Antibody substitutions against a YlxQ family RNA-binding protein

The target is a YlxQ family RNA-binding protein from Alkalicoccus: MNSKQKSLIGLMLRAGALIMGEELAVKAIQTKKAKAVIISKDASENTLKKISDKCNYYKVPLIQTGDRYEIGEALGKEARVVLALTDKGFAEAFMKHEVKSAE

The starting antibody Fv, numbered sequentially along each chain: VH: QVQLVQSGAEVKKPGASVKVSCRASGYSIEKYGFSWVRQAPGQGLEWMGWIFQYFDVIDYSQKLQGRVTMTTDTSTNTVYMELRTLQSDDTAVYYCARDDGYGPDPDDYDGMDVWGQGTTVTVSS VL: DVVMTQSPLSLPVTLGQPASISCRSSQSLDNENGNTHLNWFQQGPGQSPRRLIYKVSNRSSGVPDRFSGSGSGTDFTLKISRVEAEDVGVYYCMQNRGSKWTFGGGTKVEIK

The two are predicted to dock like this:
Amino acid sequence: MNSKQKSLIGLMLRAGALIMGEELAVKAIQTKKAKAVIISKDASENTLKKISDKCNYYKVPLIQTGDRYEIGEALGKEARVVLALTDKGFAEAFMKHEVKSAE
Amino acid sequence: QVQLVQSGAEVKKPGASVKVSCRASGYSIEKYGFSWVRQAPGQGLEWMGWIFQYFDVIDYSQKLQGRVTMTTDTSTNTVYMELRTLQSDDTAVYYCARDDGYGPDPDDYDGMDVWGQGTTVTVSS
Amino acid sequence: DVVMTQSPLSLPVTLGQPASISCRSSQSLDNENGNTHLNWFQQGPGQSPRRLIYKVSNRSSGVPDRFSGSGSGTDFTLKISRVEAEDVGVYYCMQNRGSKWTFGGGTKVEIK
């Protein structure tokens, strides 16, 4: 994650535009509240498969970036593996800053 | 002192465009988002949209989508709002307001904490 | 779009008496992380608006403690414990959840 993306997820948290945690993210995906999902690069294989399958089935963009400690620090929280972005405008802004060179 | 100073009153004909400026002093606009709000005569406040240039966050009210453009110029520390294809019901006072900044806990900056003086735009034939 | 509905539209009050303004949103303003995105603004006659309250109950700097906010979910209240002459004006609630924001229709407070 670049420094703009880190600061942006902090702003999203304050704006009520993101949800933290795997279980809540899955619920947000299934109820179409999730506009995009962030998963850390250090997620377990089981977590990555579960989230990827849900995002693919419900047509929700999935962004794999950062590590759990980097994400947690950007939010002022403990380590976080999965975030659901619940606001379209913020989700589009985040994806605009995503570096695609590793794809 | 933290201030927002807006450009002066404008009179426009239907179909024209208007561009209102909002110059910040006492801080850099790079660290903040800015909203535009308008108020027709005798009416309430209407949120038009906001821009946070640092994050490339720009969003407009659905009513004005396609007619409004918000931009910034960091070299002059100024925020702009342009409204196109003006009609008589666009007659209003237009305000800029400073929104939340980036950073871990800016409670004092949680949405529209500093307002400009307003710019009257009159659309008449 | 989130619709914000205020009541009453007009509120005549006697100096020194309490006033109460209601605001209702069409969707919950609570988020999963414990914040609630409801704010209150005051606009005196011929003046720019100013923010009174953010996140339901937090007074902005310089706002007297006679102003208080409460509520959760979709129902919110602004109270003035004792109305002073300077409190005349129009009061607006505003939701700022996410990237599209909405004002209520306003409540005009007048001294009778």

All structures and binding effects here are computed rather than measured, and they may be mistaken.

Step 1. Q: Is heavy-chain Asp100→Leu predicted to weaken or strengthen the antibody's grip on the target? A: Strengthen it. In CDR-H3, the aspartate only grazes target Leu11 and Arg14, whereas leucine settles against Leu11. Heavy-chain Phe55 also gains contact with target Lys4, and light-chain Arg97 with target Gly16. A hydrocarbon side chain probably suits the nonpolar Leu11 better than a carboxylate, which is costly to strip of water. This design becomes the baseline.

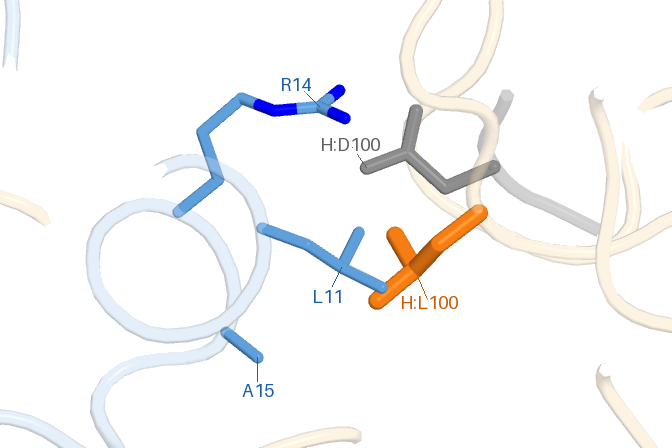
Heavy-chain Asp100→Leu beside target Leu11, Arg14 and Ala15, with the old side chain gray, the new one orange and target residues blue. Only one of the repeated predictions is pictured each time, with dashes for its possible hydrogen bonds; the description keeps to bonds found in a majority of the models.

Step 2. Q: Is the light-chain Ser99→Thr variant modelled as a stronger binder than the baseline? A: No, about equivalent. This CDR-L3 serine hydrogen-bonds to target Asp87 through both backbone and side chain, and rests against target Phe90. Threonine keeps all of that and fits more closely against Asp87, while light-chain His37 gains a hydrogen bond to the backbone of target Gly16. The extra methyl group seems tolerated but unrewarded, and serine stays.

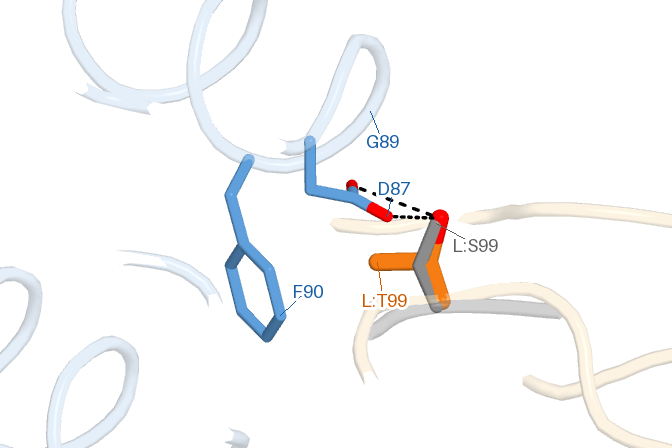
Light-chain Ser99→Thr with target Asp87, Gly89 and Phe90.

Step 3. Q: What is the expected affinity change for heavy-chain Phe55→Tyr? A: A decrease. This CDR-H2 phenylalanine lies against target Lys4, Ser7, Leu8 and Leu11, all helical, and its backbone hydrogen-bonds to target His97. Tyrosine adds a hydrogen bond to Ser7 but loses Lys4, and heavy-chain Asp56 gains a salt bridge with target Lys100. The contacts do not readily explain the decline. The baseline is unchanged.

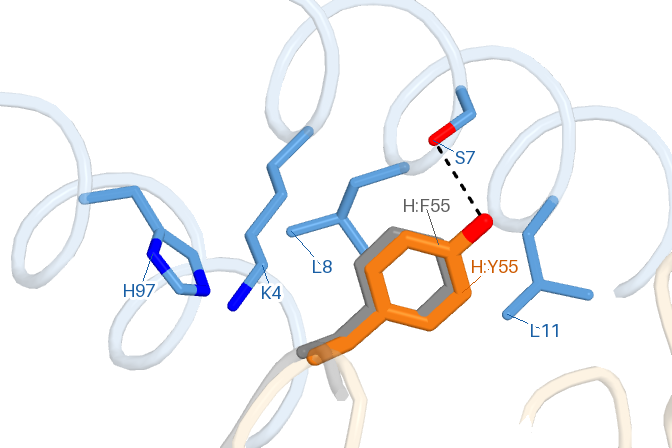
Heavy-chain Phe55→Tyr with target Lys4, Ser7, Leu8, Leu11 and His97.

Step 4. Q: How does light-chain Asn35→Asp/Ser99→Gly affect predicted affinity? A: Affinity increases. Position 35, in CDR-L1, has no steady target contact with either residue. Glycine at 99 gives up the hydrogen bonds to target Asp87 and only brushes target Ala15 and Phe90, while light-chain His37 and Arg97 lose their close contact with target Gly16. Glycine may let CDR-L3 relax, but these losses do not account for a gain, and neither substitution can be credited alone. Both enter the baseline.

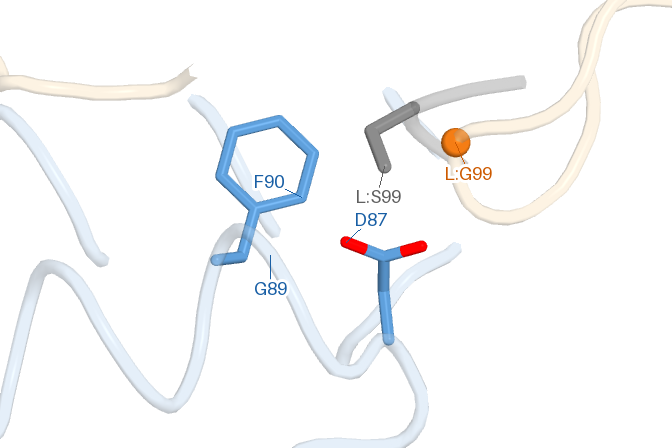
Light-chain Ser99→Gly with target Asp87, Gly89 and Phe90.

Step 5. Q: Which word fits the predicted binding of heavy-chain Phe55→Thr, stronger or weaker? A: Weaker, by a wide margin. Threonine keeps target Lys4, Leu8 and the backbone bond to His97, but no longer reaches Ser7 or Leu11. Heavy-chain Tyr54 picks up Ser7, though heavy-chain Asp56 loses target Lys96 and light-chain Asn33 loses target Leu13. A short, branched side chain probably cannot cover the helix face as a ring does. Phenylalanine stays.

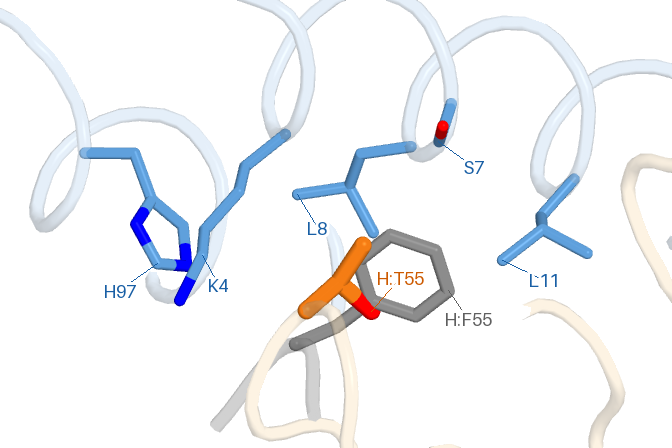
Heavy-chain Phe55→Thr with target Lys4, Ser7, Leu8, Leu11 and His97.

Step 6. Q: Does heavy-chain Phe55→His/light-chain Glu32→Asp sacrifice predicted binding strength? A: Yes, a great deal. Histidine retains target Ser7 and Leu8 but loses Lys4, Leu11 and the bond to His97, and heavy-chain Val57 leaves target Phe90. In CDR-L1, aspartate touches target Ile19 as glutamate does and adds a salt bridge to target Lys33. The smaller, more polar ring is the likelier cause, although the pairing leaves this uncertain. Neither is kept.

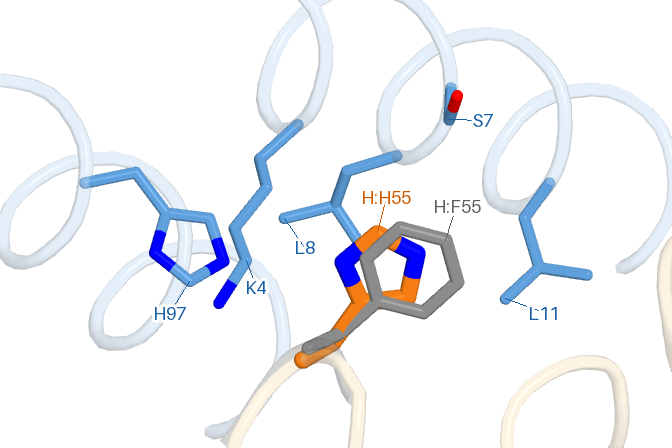
Heavy-chain Phe55→His with target Lys4, Ser7, Leu8, Leu11 and His97.

Step 7. Q: Should we expect light-chain Glu32→Tyr/Gly98→Thr to loosen or tighten the grip? A: Loosen it greatly. Tyrosine keeps the contact with target Ile19 and extends to Leu24. In CDR-L3, however, Gly98 makes a backbone-to-backbone hydrogen bond with target Ala15, and threonine loses it, merely skimming target Asp87. That close approach may leave no room for a side chain, though the tyrosine could also contribute to the loss. The baseline stands.

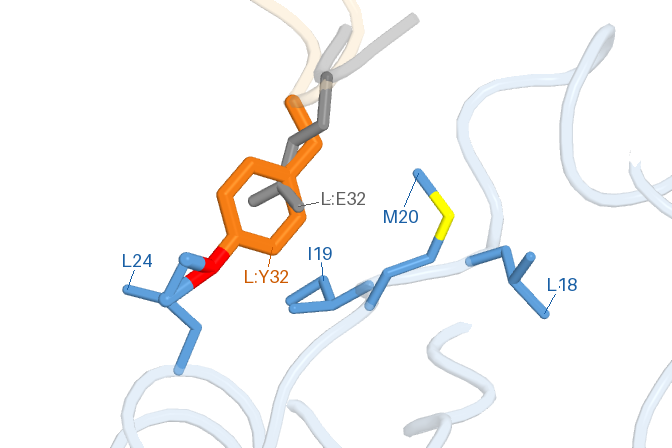
Light-chain Glu32→Tyr with target Leu18, Ile19, Met20 and Leu24.

Step 8. Q: Is heavy-chain Ser28→Thr/Gly101→Leu computed to bind more strongly than the baseline? A: No, far more weakly. Position 28, in CDR-H1, makes no lasting target contact before or after. In CDR-H3, the Gly101 backbone hydrogen-bonds to target Arg14, and leucine trades that bond for contact with target Ala15. Heavy-chain Tyr102 also meets Ala15, and light-chain Asn31 and His37 now bond to the Arg14 backbone. This suggests that added bulk at 101 shifts the fit, though the substitution is not tested alone. Both are dropped.

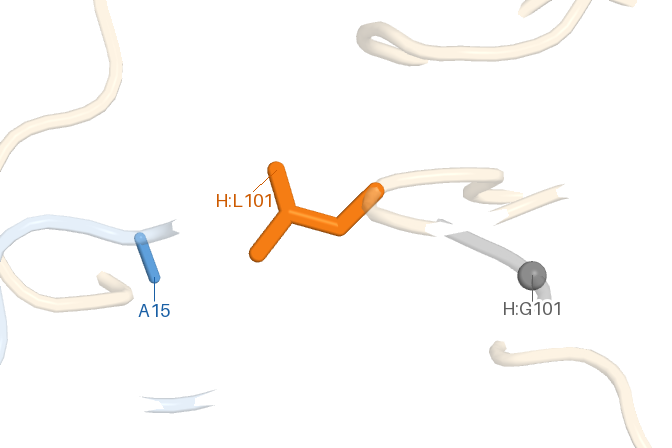
Heavy-chain Gly101→Leu near target Ala15, with the old binder laid onto the new pose.

Step 9. Q: What change in affinity is expected from light-chain Asn31→Val/Gly98→His? A: A large decrease. In the baseline, Asn31 of CDR-L1 sits against target Gly16, and Gly98 bonds to the backbone of target Ala15. The variant has no reliably modelled binding arrangement, so its contacts cannot be read. Crowding at 98 would agree with step 7, but the valine may matter too. Neither is carried forward.

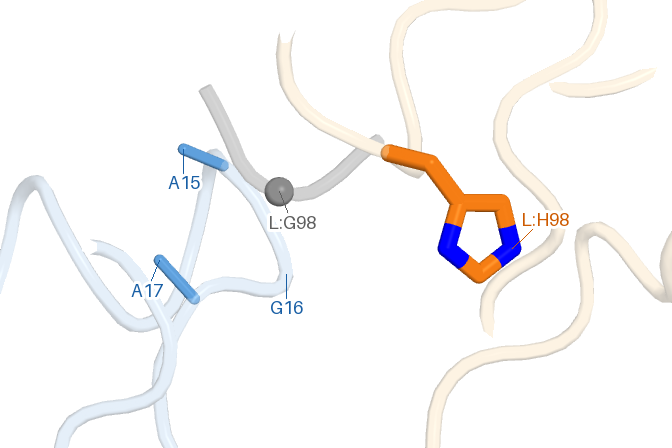
Light-chain Gly98→His with target Ala15, Gly16 and Ala17.

Step 10. Q: How should we assess heavy-chain Asp56→Phe/light-chain His37→Asp for predicted affinity? A: Affinity falls sharply. Asp56, in CDR-H2, lies against target Lys96 and His97, while His37, in CDR-L1, touches target Ala15. The variant's position on the target is too uncertain to assign new contacts. Removing an acid beside a lysine could hurt, as could placing one against a nonpolar alanine. The baseline keeps both original residues.

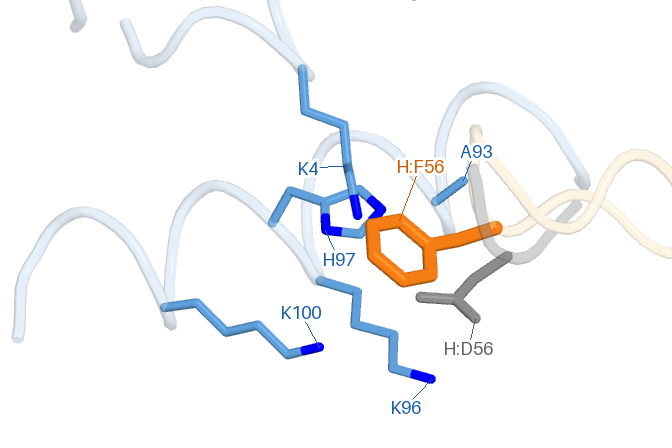
Heavy-chain Asp56→Phe near target Lys4, Ala93, Lys96, His97 and Lys100, with the variant laid onto the earlier design's pose.

Step 11. Q: Stronger or weaker: what is the prediction for heavy-chain Phe55→Tyr/light-chain Asn96→Arg? A: Stronger. Tyrosine hydrogen-bonds to target Ser7 and this time keeps all of phenylalanine's contacts, including Lys4. Position 96, in CDR-L3, only grazes target Ala15 with either residue. Elsewhere, heavy-chain Leu100 gains target Arg14, light-chain His37 regains target Gly16, and the light-chain Gly99 backbone bonds to target Asp87. Since tyrosine alone fares worse in step 3, the gain may come from the arginine or depend on the surrounding substitutions. Both join the baseline.

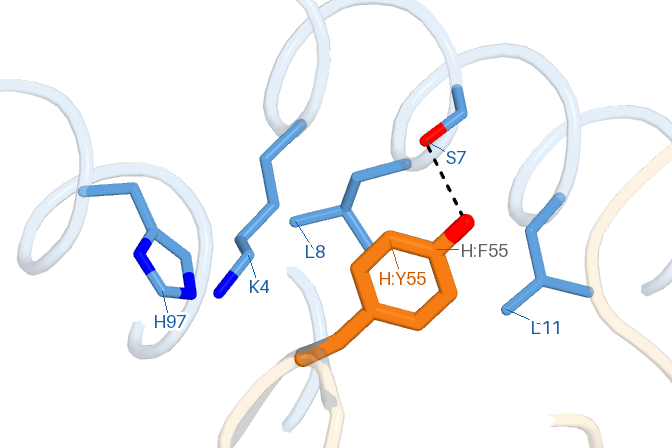
Heavy-chain Phe55→Tyr with target Lys4, Ser7, Leu8, Leu11 and His97.

Step 12. Q: Is heavy-chain Tyr55→Ala/light-chain Asp35→Asn expected to cost binding strength? A: Yes, heavily. Alanine holds only target Leu8 and the backbone bond to His97, giving up Lys4, Ser7 and Leu11. Heavy-chain Asp56 also loses its salt bridge with target Lys96. Restoring asparagine at 35 removes just a faint contact with target Leu13. The missing ring is the more plausible cause, in line with step 5, and the baseline stays.

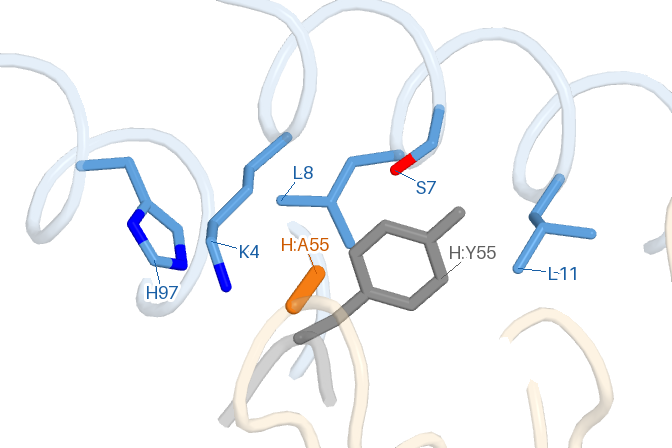
Heavy-chain Tyr55→Ala with target Lys4, Ser7, Leu8, Leu11 and His97.

Step 13. Q: Does the modelled grip weaken or strengthen with heavy-chain Asp59→Thr? A: It weakens greatly. This CDR-H2 aspartate sits near target Asp87, a pairing of like charges. Threonine removes the pairing and makes only slight contact with Asp87, while light-chain His37 and Gly98 gain hydrogen bonds to the backbones of target Arg14 and Gly16, respectively. These changes look favorable and leave the result unexplained. Aspartate may help shape the antibody's own loops, and it is retained.

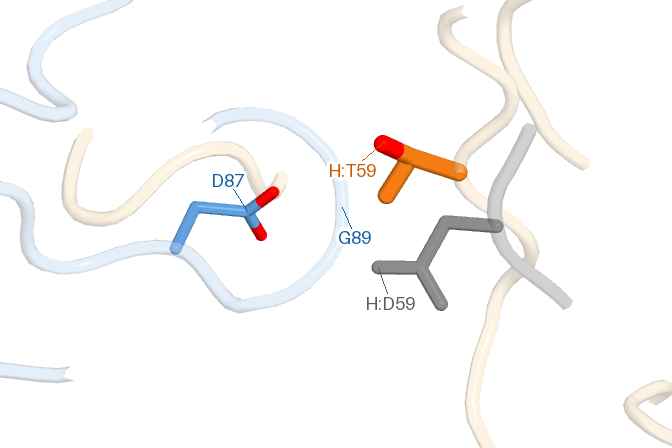
Heavy-chain Asp59→Thr with target Asp87 and Gly89.

Step 14. Q: Is the light-chain Glu32→Asn/Gly99→Thr variant predicted to outbind the baseline? A: No, it is much weaker. Asparagine keeps target Ile19 but loses Leu24. Threonine adds a side-chain hydrogen bond to target Asp87 and fits against Asp87, Gly89 and Phe90. Meanwhile, heavy-chain Asp56 loses its salt bridge to target Lys96, and heavy-chain Tyr109 replaces Leu100 against target Arg14. Threonine matches serine in step 2, so it may suit this baseline less than glycine, or the asparagine may be responsible. Neither is adopted.

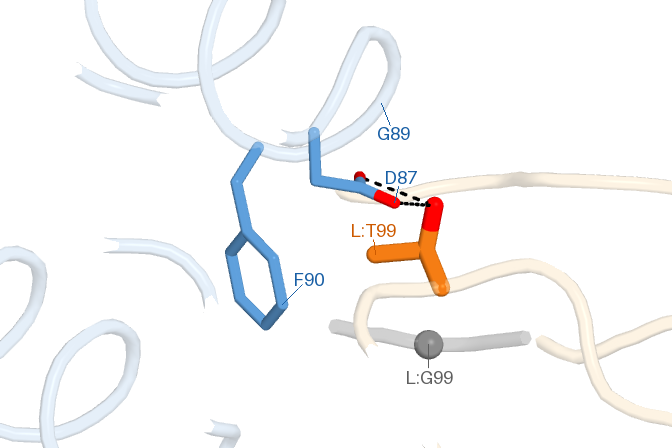
Light-chain Gly99→Thr with target Asp87, Gly89 and Phe90.

Step 15. Q: What affinity change do we expect for light-chain Asn33→Val? A: A decrease. This CDR-L1 asparagine hydrogen-bonds to the backbone of target Leu18 and leans on Met20, both in a strand. Valine keeps Met20 and adds Ile19, but its side chain cannot hydrogen-bond. The strand's backbone apparently benefits more from a polar partner than from extra nonpolar contact. Asparagine stays.

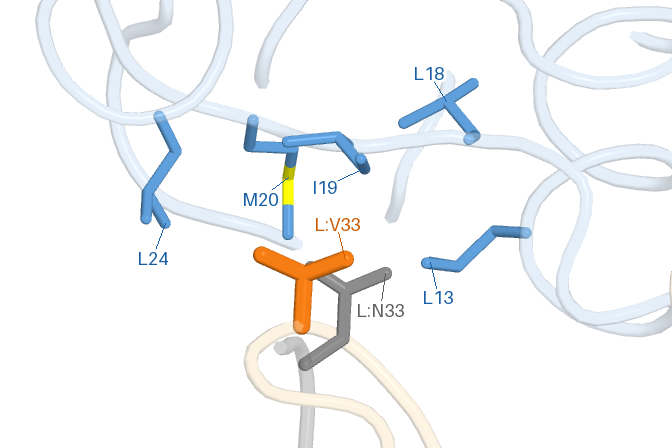
Light-chain Asn33→Val with target Leu13, Leu18, Ile19, Met20 and Leu24.

The best design is the baseline from step 11, with a confidently modelled interface and far better predicted binding than the start. It carries heavy-chain Phe55→Tyr/Asp100→Leu and light-chain Asn35→Asp/Asn96→Arg/Ser99→Gly.

Its sequence is: VH: QVQLVQSGAEVKKPGASVKVSCRASGYSIEKYGFSWVRQAPGQGLEWMGWIFQYYDVIDYSQKLQGRVTMTTDTSTNTVYMELRTLQSDDTAVYYCARDLGYGPDPDDYDGMDVWGQGTTVTVSS VL: DVVMTQSPLSLPVTLGQPASISCRSSQSLDNENGDTHLNWFQQGPGQSPRRLIYKVSNRSSGVPDRFSGSGSGTDFTLKISRVEAEDVGVYYCMQRRGGKWTFGGGTKVEIK

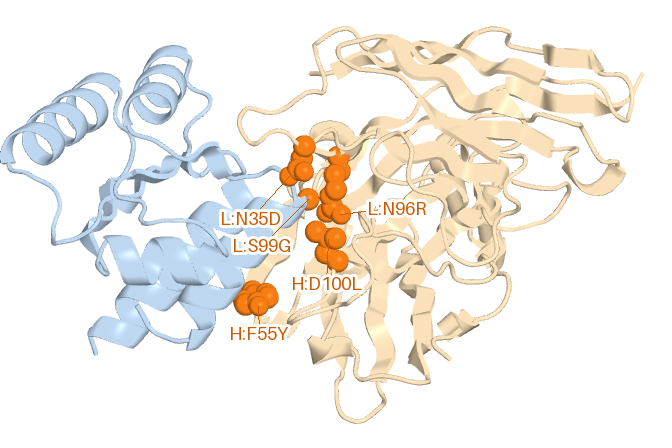
The whole final complex, with the target pale blue, the binder pale orange and side chains that differ from the start as orange spheres.

What does this target want from a binder? The predictions favor nonpolar cover for its helix bearing Leu8 and Leu11: a large aromatic ring at heavy-chain 55, phenylalanine or tyrosine depending on context, and leucine at heavy-chain 100. Heavy-chain Phe52 also meets Leu11, and heavy-chain Trp50 and Val57 cover target Phe90, though these go untested. Beside target Leu18, the predictions favor a hydrogen-bonding side chain such as light-chain Asn33.

Less certainly, because the evidence comes from paired substitutions, they favor glycine at heavy-chain 101 and light-chain 98, whose backbones bond to target Arg14 and Ala15, and an acid at heavy-chain 56 beside target Lys96. Light-chain Asp35 and Gly99 are best kept together, as are light-chain Arg96 and heavy-chain Tyr55.

The predictions argue against small side chains at heavy-chain 55, bulk at those backbone-bonding glycines, and threonine in place of heavy-chain Asp59, despite the neighboring like charge. An added contact is not enough to justify a substitution, since several variants gain contacts and still lose predicted affinity.